# Fitting a minibinder to a nuclear transport factor 2 family protein

The target is a nuclear transport factor 2 family protein from a Gammaproteobacteria bacterium.

Target sequence: MTTNAKAIVEAAIAALNAGDGEAFMATLADDIAWQFFGSHRFAGTFTGKQALGEGLFAVVDATMIDGLKVEVRKIIADGDCVVVEAKGDARSKAGLDYNNDYCLVFEVTNGKISHAREYLDSELVTRVFGPA

Starting design: SHDEDDEDLANLSPDDVAQIKSNRARELEEQGVDVEDLESEDVELDEEQERLIRNFVRNPYADAFDKIVEKYGLKGFYQMFLAAEKKGLL

Computed backbone of the complex, before any changes:
Amino acid sequence: MTTNAKAIVEAAIAALNAGDGEAFMATLADDIAWQFFGSHRFAGTFTGKQALGEGLFAVVDATMIDGLKVEVRKIIADGDCVVVEAKGDARSKAGLDYNNDYCLVFEVTNGKISHAREYLDSELVTRVFGPA
Amino acid sequence: SHDEDDEDLANLSPDDVAQIKSNRARELEEQGVDVEDLESEDVELDEEQERLIRNFVRNPYADAFDKIVEKYGLKGFYQMFLAAEKKGLL
Repeated sequence: MTTNAKAIVEAAIAALNAGDGEAFMATLADDIAWQFFGSHRFAGTFTGKQALGEGLFAVVDATMIDGLKVEVRKIIADGDCVVVEAKGDARSKAGLDYNNDYCLVFEVTNGKISHAREYLDSELVTRVFGPA
Repeated sequence: SHDEDDEDLANLSPDDVAQIKSNRARELEEQGVDVEDLESEDVELDEEQERLIRNFVRNPYADAFDKIVEKYGLKGFYQMFLAAEKKGLL
């Protein structure tokens, strides 16, 4: 097939780690649904690139020295579903480590990430980014 | 008025304080600063410095760090943070 879901997700992670927001957003569908579980300020679903940019990445930029870099531990792909296990390697401007443990489930549609479900340590989000 | 934020100065856990100290010390050492010498100094905070560091401790999620560093540099921030620790403001 002409589409490789794993490669698309790898490109998104590479863009994230490079701090290339434009390249990262280009991997996403216009109607992306990015869902966070748990009880923290980002919990819920960001629908569309504008909501994701304003609701998540603007807050990240204000809080973190150099974005949300990750080290991939494992990628499992089955068709258009891609699961990523990763470890954060990030630091807030205040000097707090933000080395969360992530599990992300991506759905790829028409060569773009159309849905993401993100699981993480909610307590660490609250310690570093503050309460809702 | 009365400062009800004194209880909020405990927003930084002992682990948070240790992380901040370690990360800033490492950064300063990379710049050639003798961190052990800074740690031995007895720096007294003036009123503005105390106000700025209290704001940082209360709300480390905002640009409070940037405001301190713009005026005092990273070395100054570290000295202010250590002085605040000695005074029990953290």

The 90-residue binder lays helix 2 along the target's K93–D97 loop, with D16 forming a salt bridge to target R127. Binder F56 and F65 also touch that loop, while Y61 rests on the target's C-terminal stretch.

All structures and binding outcomes here are predictions, with no measurements behind them. Each step makes substitutions in the reference, the best design so far.

## 1. A62->I

Binder A62, in helix 5, has no persistent contact with the target. Predicted affinity after A62->I is about level, and the reference stays. The variant has no reliable pose, so what the larger side chain touches is unknown.

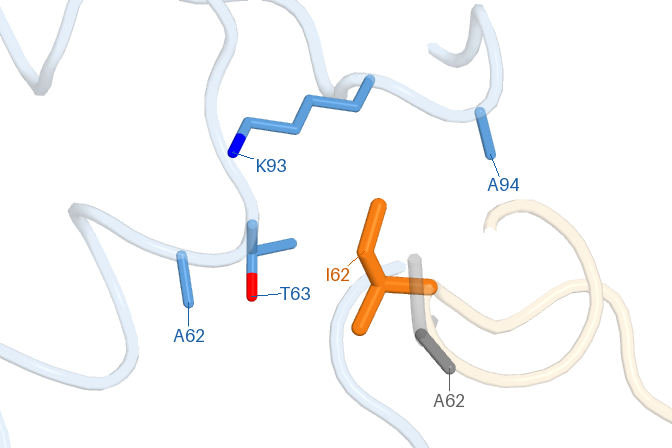
A62->I near target T63, K93 and A94, with the old side chain gray, the new one orange and target residues blue. Each close-up shows one of several predicted models, with close polar atoms joined by dashes; only those that persist from model to model count as bonds in the text.

## 2. R26->V/Y61->F/F65->M/D66->Q

Binder R26 lies near the like charge of target R91. Y61 packs against target R127 and F129–P131, F65 meets K93 and A94, and D66 grazes K93. Next to the reference, this variant is predicted to bind worse, and it is dropped. Its placement is uncertain, and any benefit from removing the charge repulsion cannot be separated from the other changes.

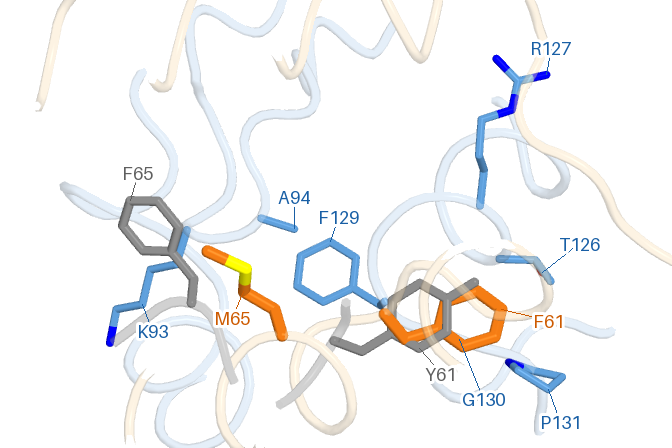
Y61->F and F65->M with target K93, A94, R127 and F129–P131.

## 3. I20->T/N23->Y

In helix 2, I20 rests on target G95 and L96, while N23 touches R91 and hydrogen-bonds to D97 and the G95 backbone. The pair is a predicted setback and is discarded. No dependable pose emerges. Threonine offers less nonpolar surface, and tyrosine cannot copy asparagine's compact hydrogen bonding, so either could be responsible.

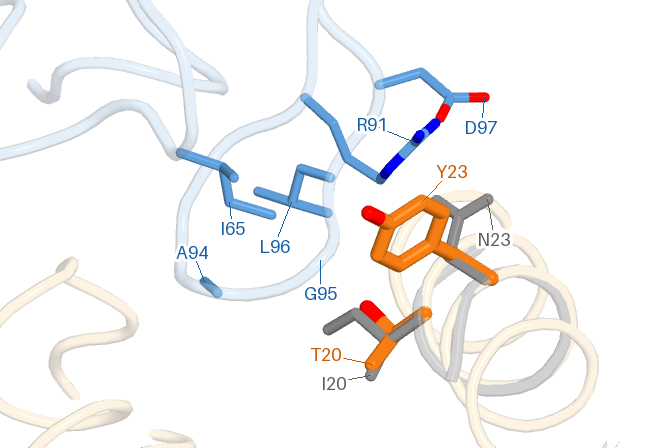
I20->T/N23->Y laid onto the earlier design's pose, near target R91 and G95–D97.

## 4. D16->T

Binder D16 touches target L96 and pairs with R127. Swapping in threonine is expected to weaken binding, so aspartate stays. The complex is not modelled with confidence, but a neutral side chain cannot keep the salt bridge, which is the likely cost.

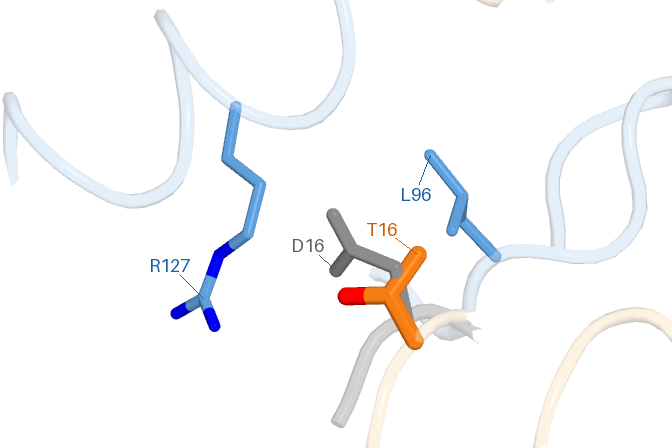
D16->T beside target L96 and R127.

## 5. N23->E/F56->L

Binder N23 bonds to target G95 and D97, and F56, in helix 4, leans on A94. Computed against the reference, the outcome is negative for binding, and neither is kept. With no trustworthy pose, the cause is open: glutamate loses the amide donor and brings negative charge near D97, while leucine may cover A94 less well.

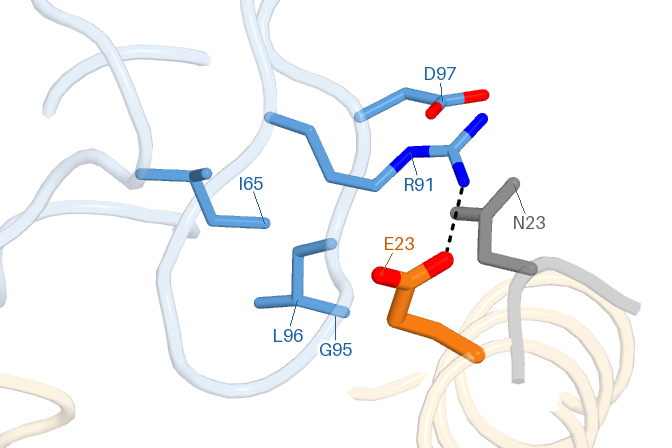
N23->E near target R91 and G95–D97.

## 6. D66->Y

Binder D66, in helix 5, only brushes target K93. Predicted affinity goes down with tyrosine, and the reference holds. The variant cannot be placed reliably, and so faint an original contact does not explain the loss.

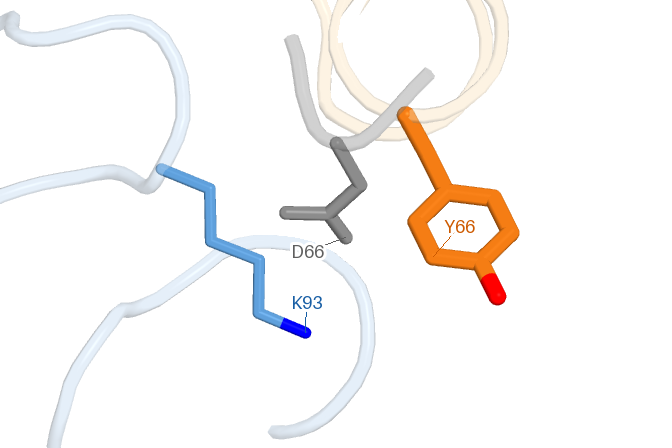
D66->Y beside target K93.

## 7. R24->N

Binder R24, in helix 2, hydrogen-bonds to the backbone of target K93. Next to the reference, the asparagine variant is predicted to bind better, and it becomes the new reference. N24 bonds to the A94 backbone instead. Binder E27 gains a salt bridge with target R91, while I20 loses its packing on G95. A neutral amide may suit this loop's backbone better than a long, charged arginine.

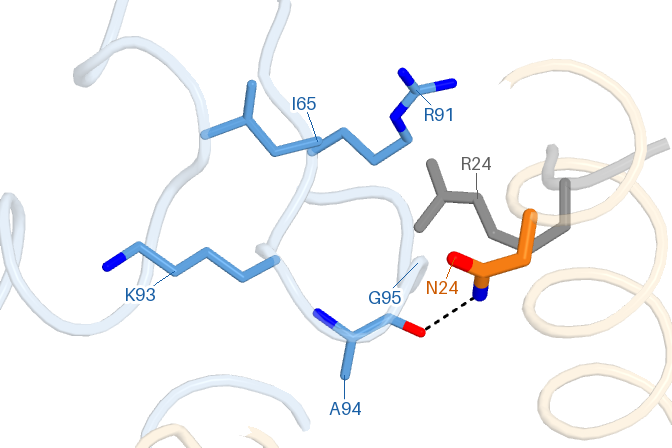
R24->N near target R91 and K93–G95.

## 8. E27->R

Binder E27, also in helix 2, now pairs with target R91. Reversing its charge is a predicted improvement and is carried forward. R27 packs against target I65 and hydrogen-bonds to the K93 backbone, while binder I20 regains its packing on G95 and adds a backbone hydrogen bond to it. Closer seating on the loop apparently outweighs the lost salt bridge.

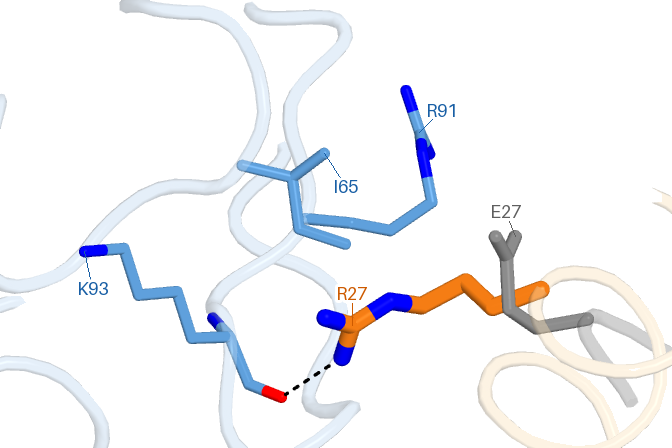
E27->R with target I65, R91 and K93.

## 9. K86->R

Binder K86, in helix 6, makes no lasting target contact. Swapping in arginine is expected to leave an about equally good binder, so the reference is unchanged. R86 also stays out of the interface, which probably explains the indifference.

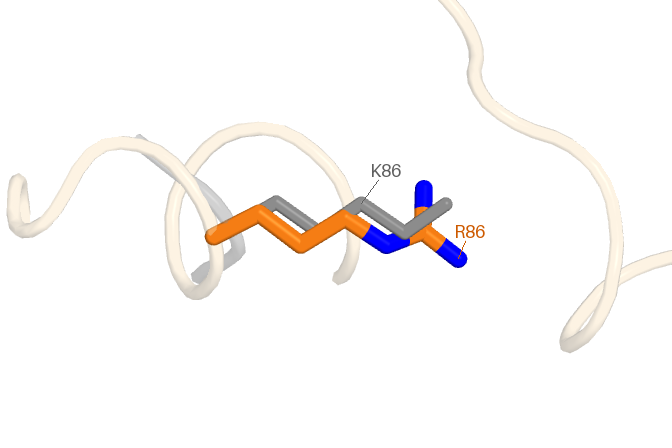
K86->R, with no target residue close enough to be drawn.

## 10. D16->E/Y61->S/A62->I/A64->P

Binder D16 touches target L96 and pairs with R127, and Y61 covers V128–P131. Binder A62 now touches target T63, while A64 has no regular partner. Computed against the reference, the outcome is positive for binding, and all four are adopted.

E16 preserves aspartate's contacts, S61 only skims the target, and P64 stays clear of it. I62 packs on target T63 and K93 and forms a backbone-to-backbone hydrogen bond with V128, and binder P60 gains contact with R127. Removing the tyrosine ring may let this segment settle closer, but no single substitution can be credited; A62->I alone was neutral in step 1.

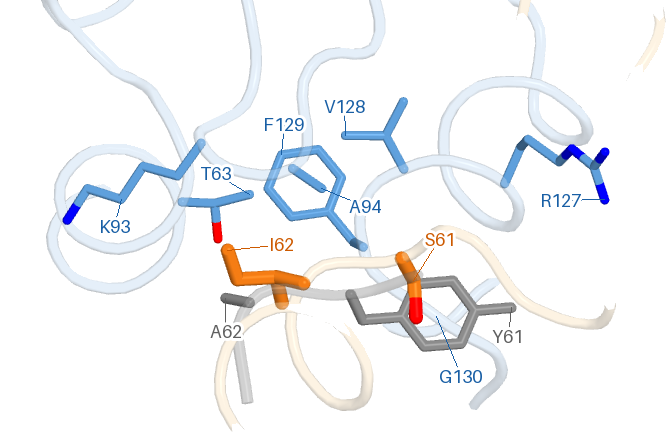
Y61->S and A62->I with target T63, K93, A94 and R127–G130.

## 11. Q19->Y/R26->W/P60->F/I62->V

Binder Q19 packs on target D97 and bonds to its backbone, and R26 sits near R91. P60 rests on L96 and R127, and I62 contacts T63, K93 and V128. Predicted affinity falls sharply, and the set is rejected. No credible pose is found. The new aromatic rings may crowd the interface, though the smaller valine could also contribute.

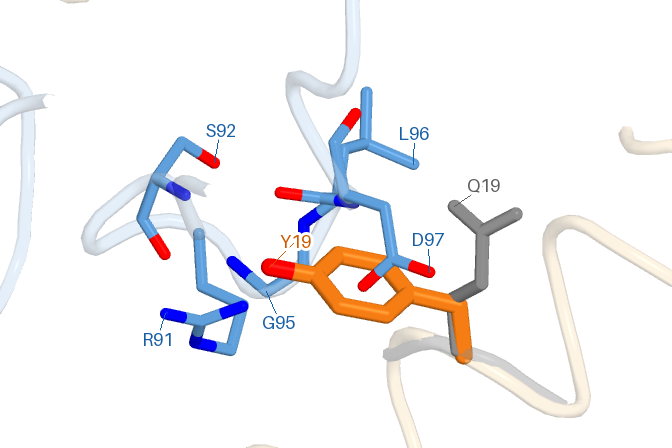
Q19->Y laid onto the earlier design's pose, near target R91, S92 and G95–D97.

## 12. N23->D/I62->E

Binder N23 hydrogen-bonds to target G95 and D97, while I62 packs against T63 and K93. Next to the reference, this variant is predicted to bind far worse and is set aside.

D23 forms a salt bridge with target R91 but gives up asparagine's hydrogen bonds. E62 keeps T63 and the V128 backbone bond but loses K93. Binder Q19 shifts from D97 to R91 and G95, and I20 leaves L96. The new ion pair seems a poor exchange for the disturbed loop contacts.

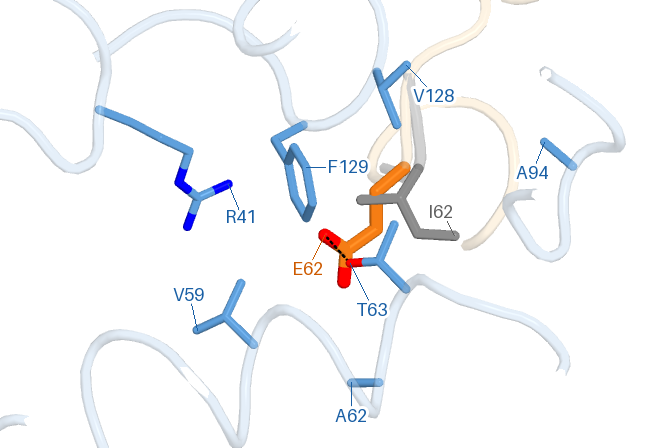
I62->E near target T63, A94, V128 and F129.

## 13. F56->Y

Binder F56 packs against target A94. Adding a hydroxyl is predicted to be a neutral change, so phenylalanine remains. Y56 hydrogen-bonds to the A94 backbone, but binder N24 loses its own bond there, N23 its packing on G95, and I62 its contact with T63. Gain and losses plausibly cancel.

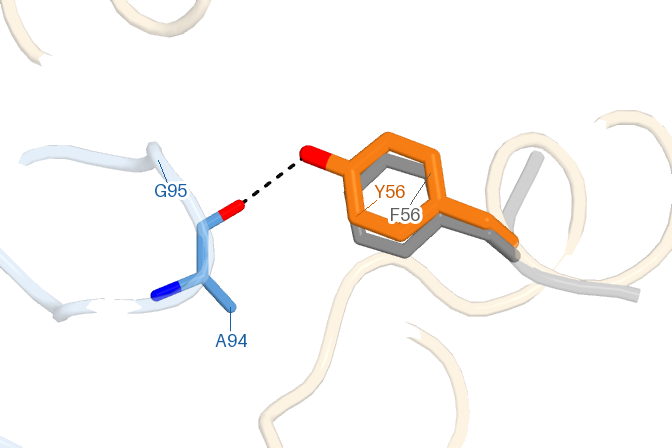
F56->Y beside target A94 and G95.

## 14. I20->P/I62->V

Binder I20 lies on target G95 and L96, and I62 on T63 and K93. Swapping in this pair is expected to give a much weaker binder, and it is not retained. The pose is unresolved. Proline lacks a backbone NH and may distort helix 2, while valine trims the packing surface; their effects are not separated.

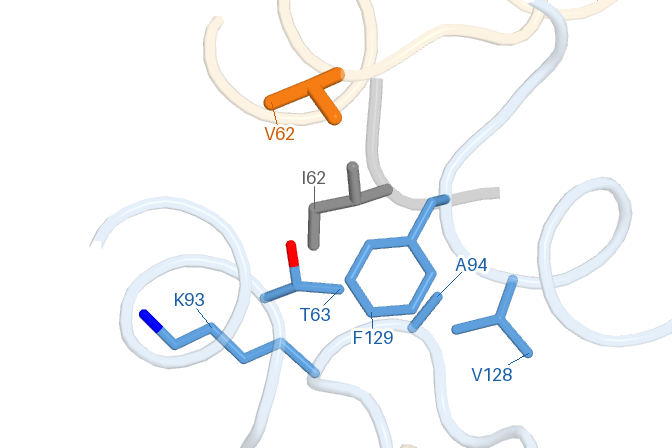
I62->V laid onto the earlier design's pose, near target T63, K93, A94 and V128.

## 15. E16->Q

Binder E16 touches target L96 and pairs with R127. Computed against the reference, the outcome is strongly negative for binding, so glutamate stays. Q16 still touches L96, but the salt bridge disappears, as does binder P60's contact with R127. Since glutamine is nearly the same shape, charge is probably what matters, in agreement with step 4.

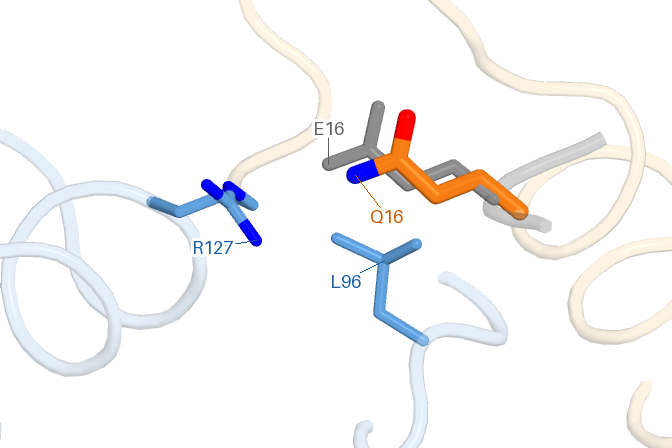
E16->Q beside target L96 and R127.

## 16. E16->D/N24->R/R27->E/I62->A

These substitutions restore starting residues. In the reference, E16 pairs with target R127, N24 bonds to A94, R27 meets I65 and K93, and I62 meets T63, K93 and V128. Predicted affinity drops steeply, and the reference stands. No reliable pose results, but undoing the gains of steps 7 and 8 is a likely part of the cause.

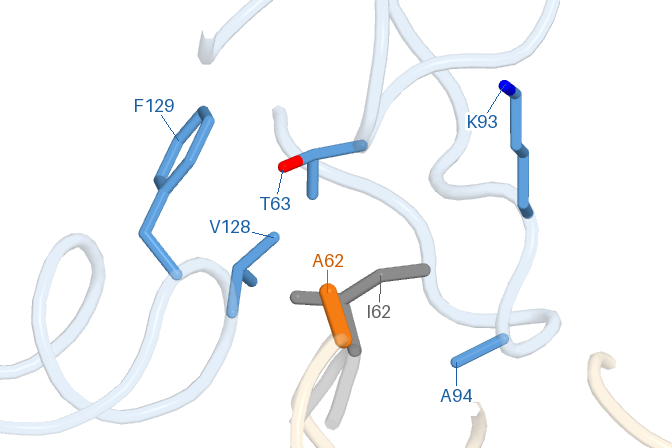
I62->A near target T63, K93, A94 and V128.

## 17. R27->E/S40->D/P60->A/S61->G

Binder R27 contacts target I65 and K93, while S40, in helix 3, has no steady partner. P60 rests on L96 and R127, and S61 lightly touches A94 and R127–G130. Next to the reference, the variant is predicted to bind much worse and is abandoned.

E27 recovers the R91 salt bridge, D40 stays out of contact, and A60 and G61 merely graze the target. Binder I20 loses its packing on G95, and I62 its V128 backbone bond. Reversing step 8 and loosening the binder's loop may both contribute.

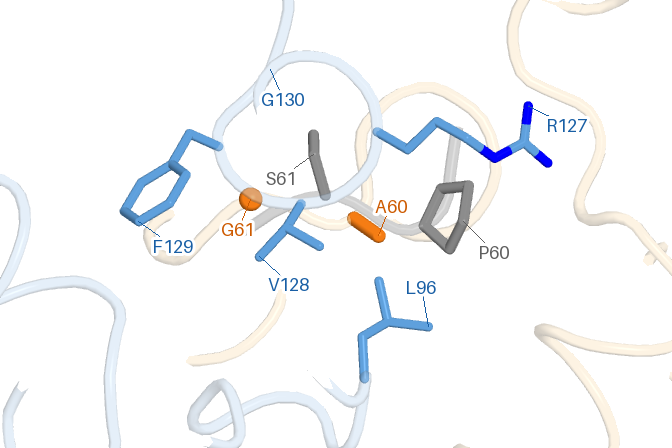
P60->A and S61->G with target L96 and R127–G130.

## 18. N24->Q/D63->Q

Binder N24 bonds to the target's A94 backbone, and D63, in helix 5, has no stable contact. The pair is a predicted improvement and becomes the reference. Q24 bonds to the backbones of both K93 and A94 and packs on G95, while Q63 bonds to the F129 backbone. Glutamine's extra reach probably helps, though the credit cannot be divided.

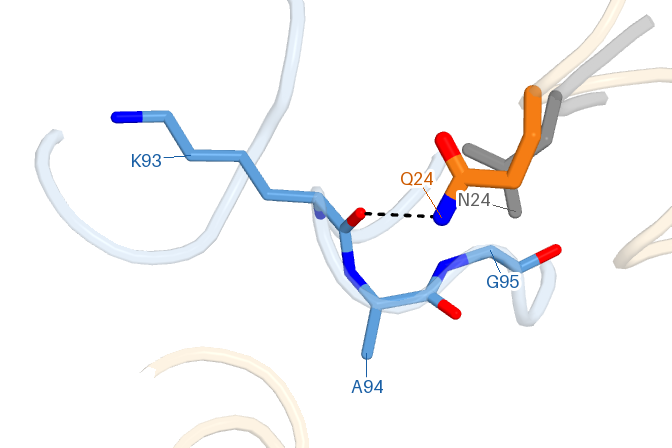
N24->Q with target K93, A94 and G95.

## What the target favors

The design from step 18 is the best overall, with a confidently modelled interface and far better predicted binding than the start. It carries D16->E/R24->Q/E27->R/Y61->S/A62->I/D63->Q/A64->P.

Final design: SHDEDDEDLANLSPDEVAQIKSNQARRLEEQGVDVEDLESEDVELDEEQERLIRNFVRNPSIQPFDKIVEKYGLKGFYQMFLAAEKKGLL

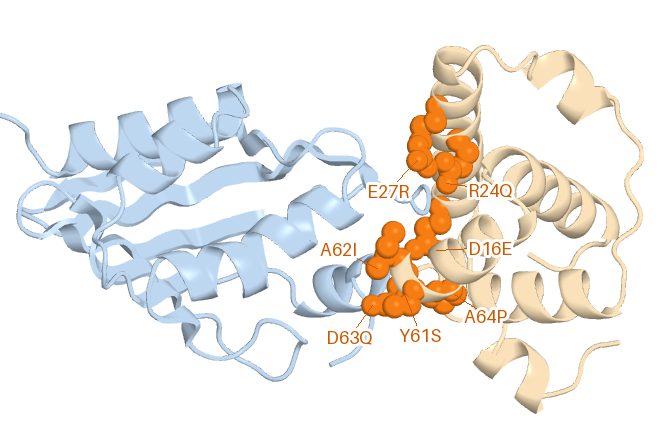
The final complex, with the target pale blue, the binder pale orange and side chains that differ from the start as orange spheres.

The predictions favor an acid at binder position 16, facing target R127. Along the target's K93–D97 loop, they favor amides at binder positions 19, 23 and 24 and arginine at 27, all hydrogen-bonding to backbone, with nonpolar packing from I20, F56 and F65. Position 56 also tolerates tyrosine.

Toward the target's C-terminus, the favored arrangement combines binder P60 and a small S61 with I62 and Q63, which bond to the V128 and F129 backbones. Support for these residues, as for Q19, I20, N23 and F65, comes from contacts and combined substitutions.

The predictions argue against neutralizing position 16, placing tyrosine at 66 or putting proline at 20, although that proline was never tested alone. They also disfavor trading backbone hydrogen bonds at 23 or 27 for a salt bridge with target R91.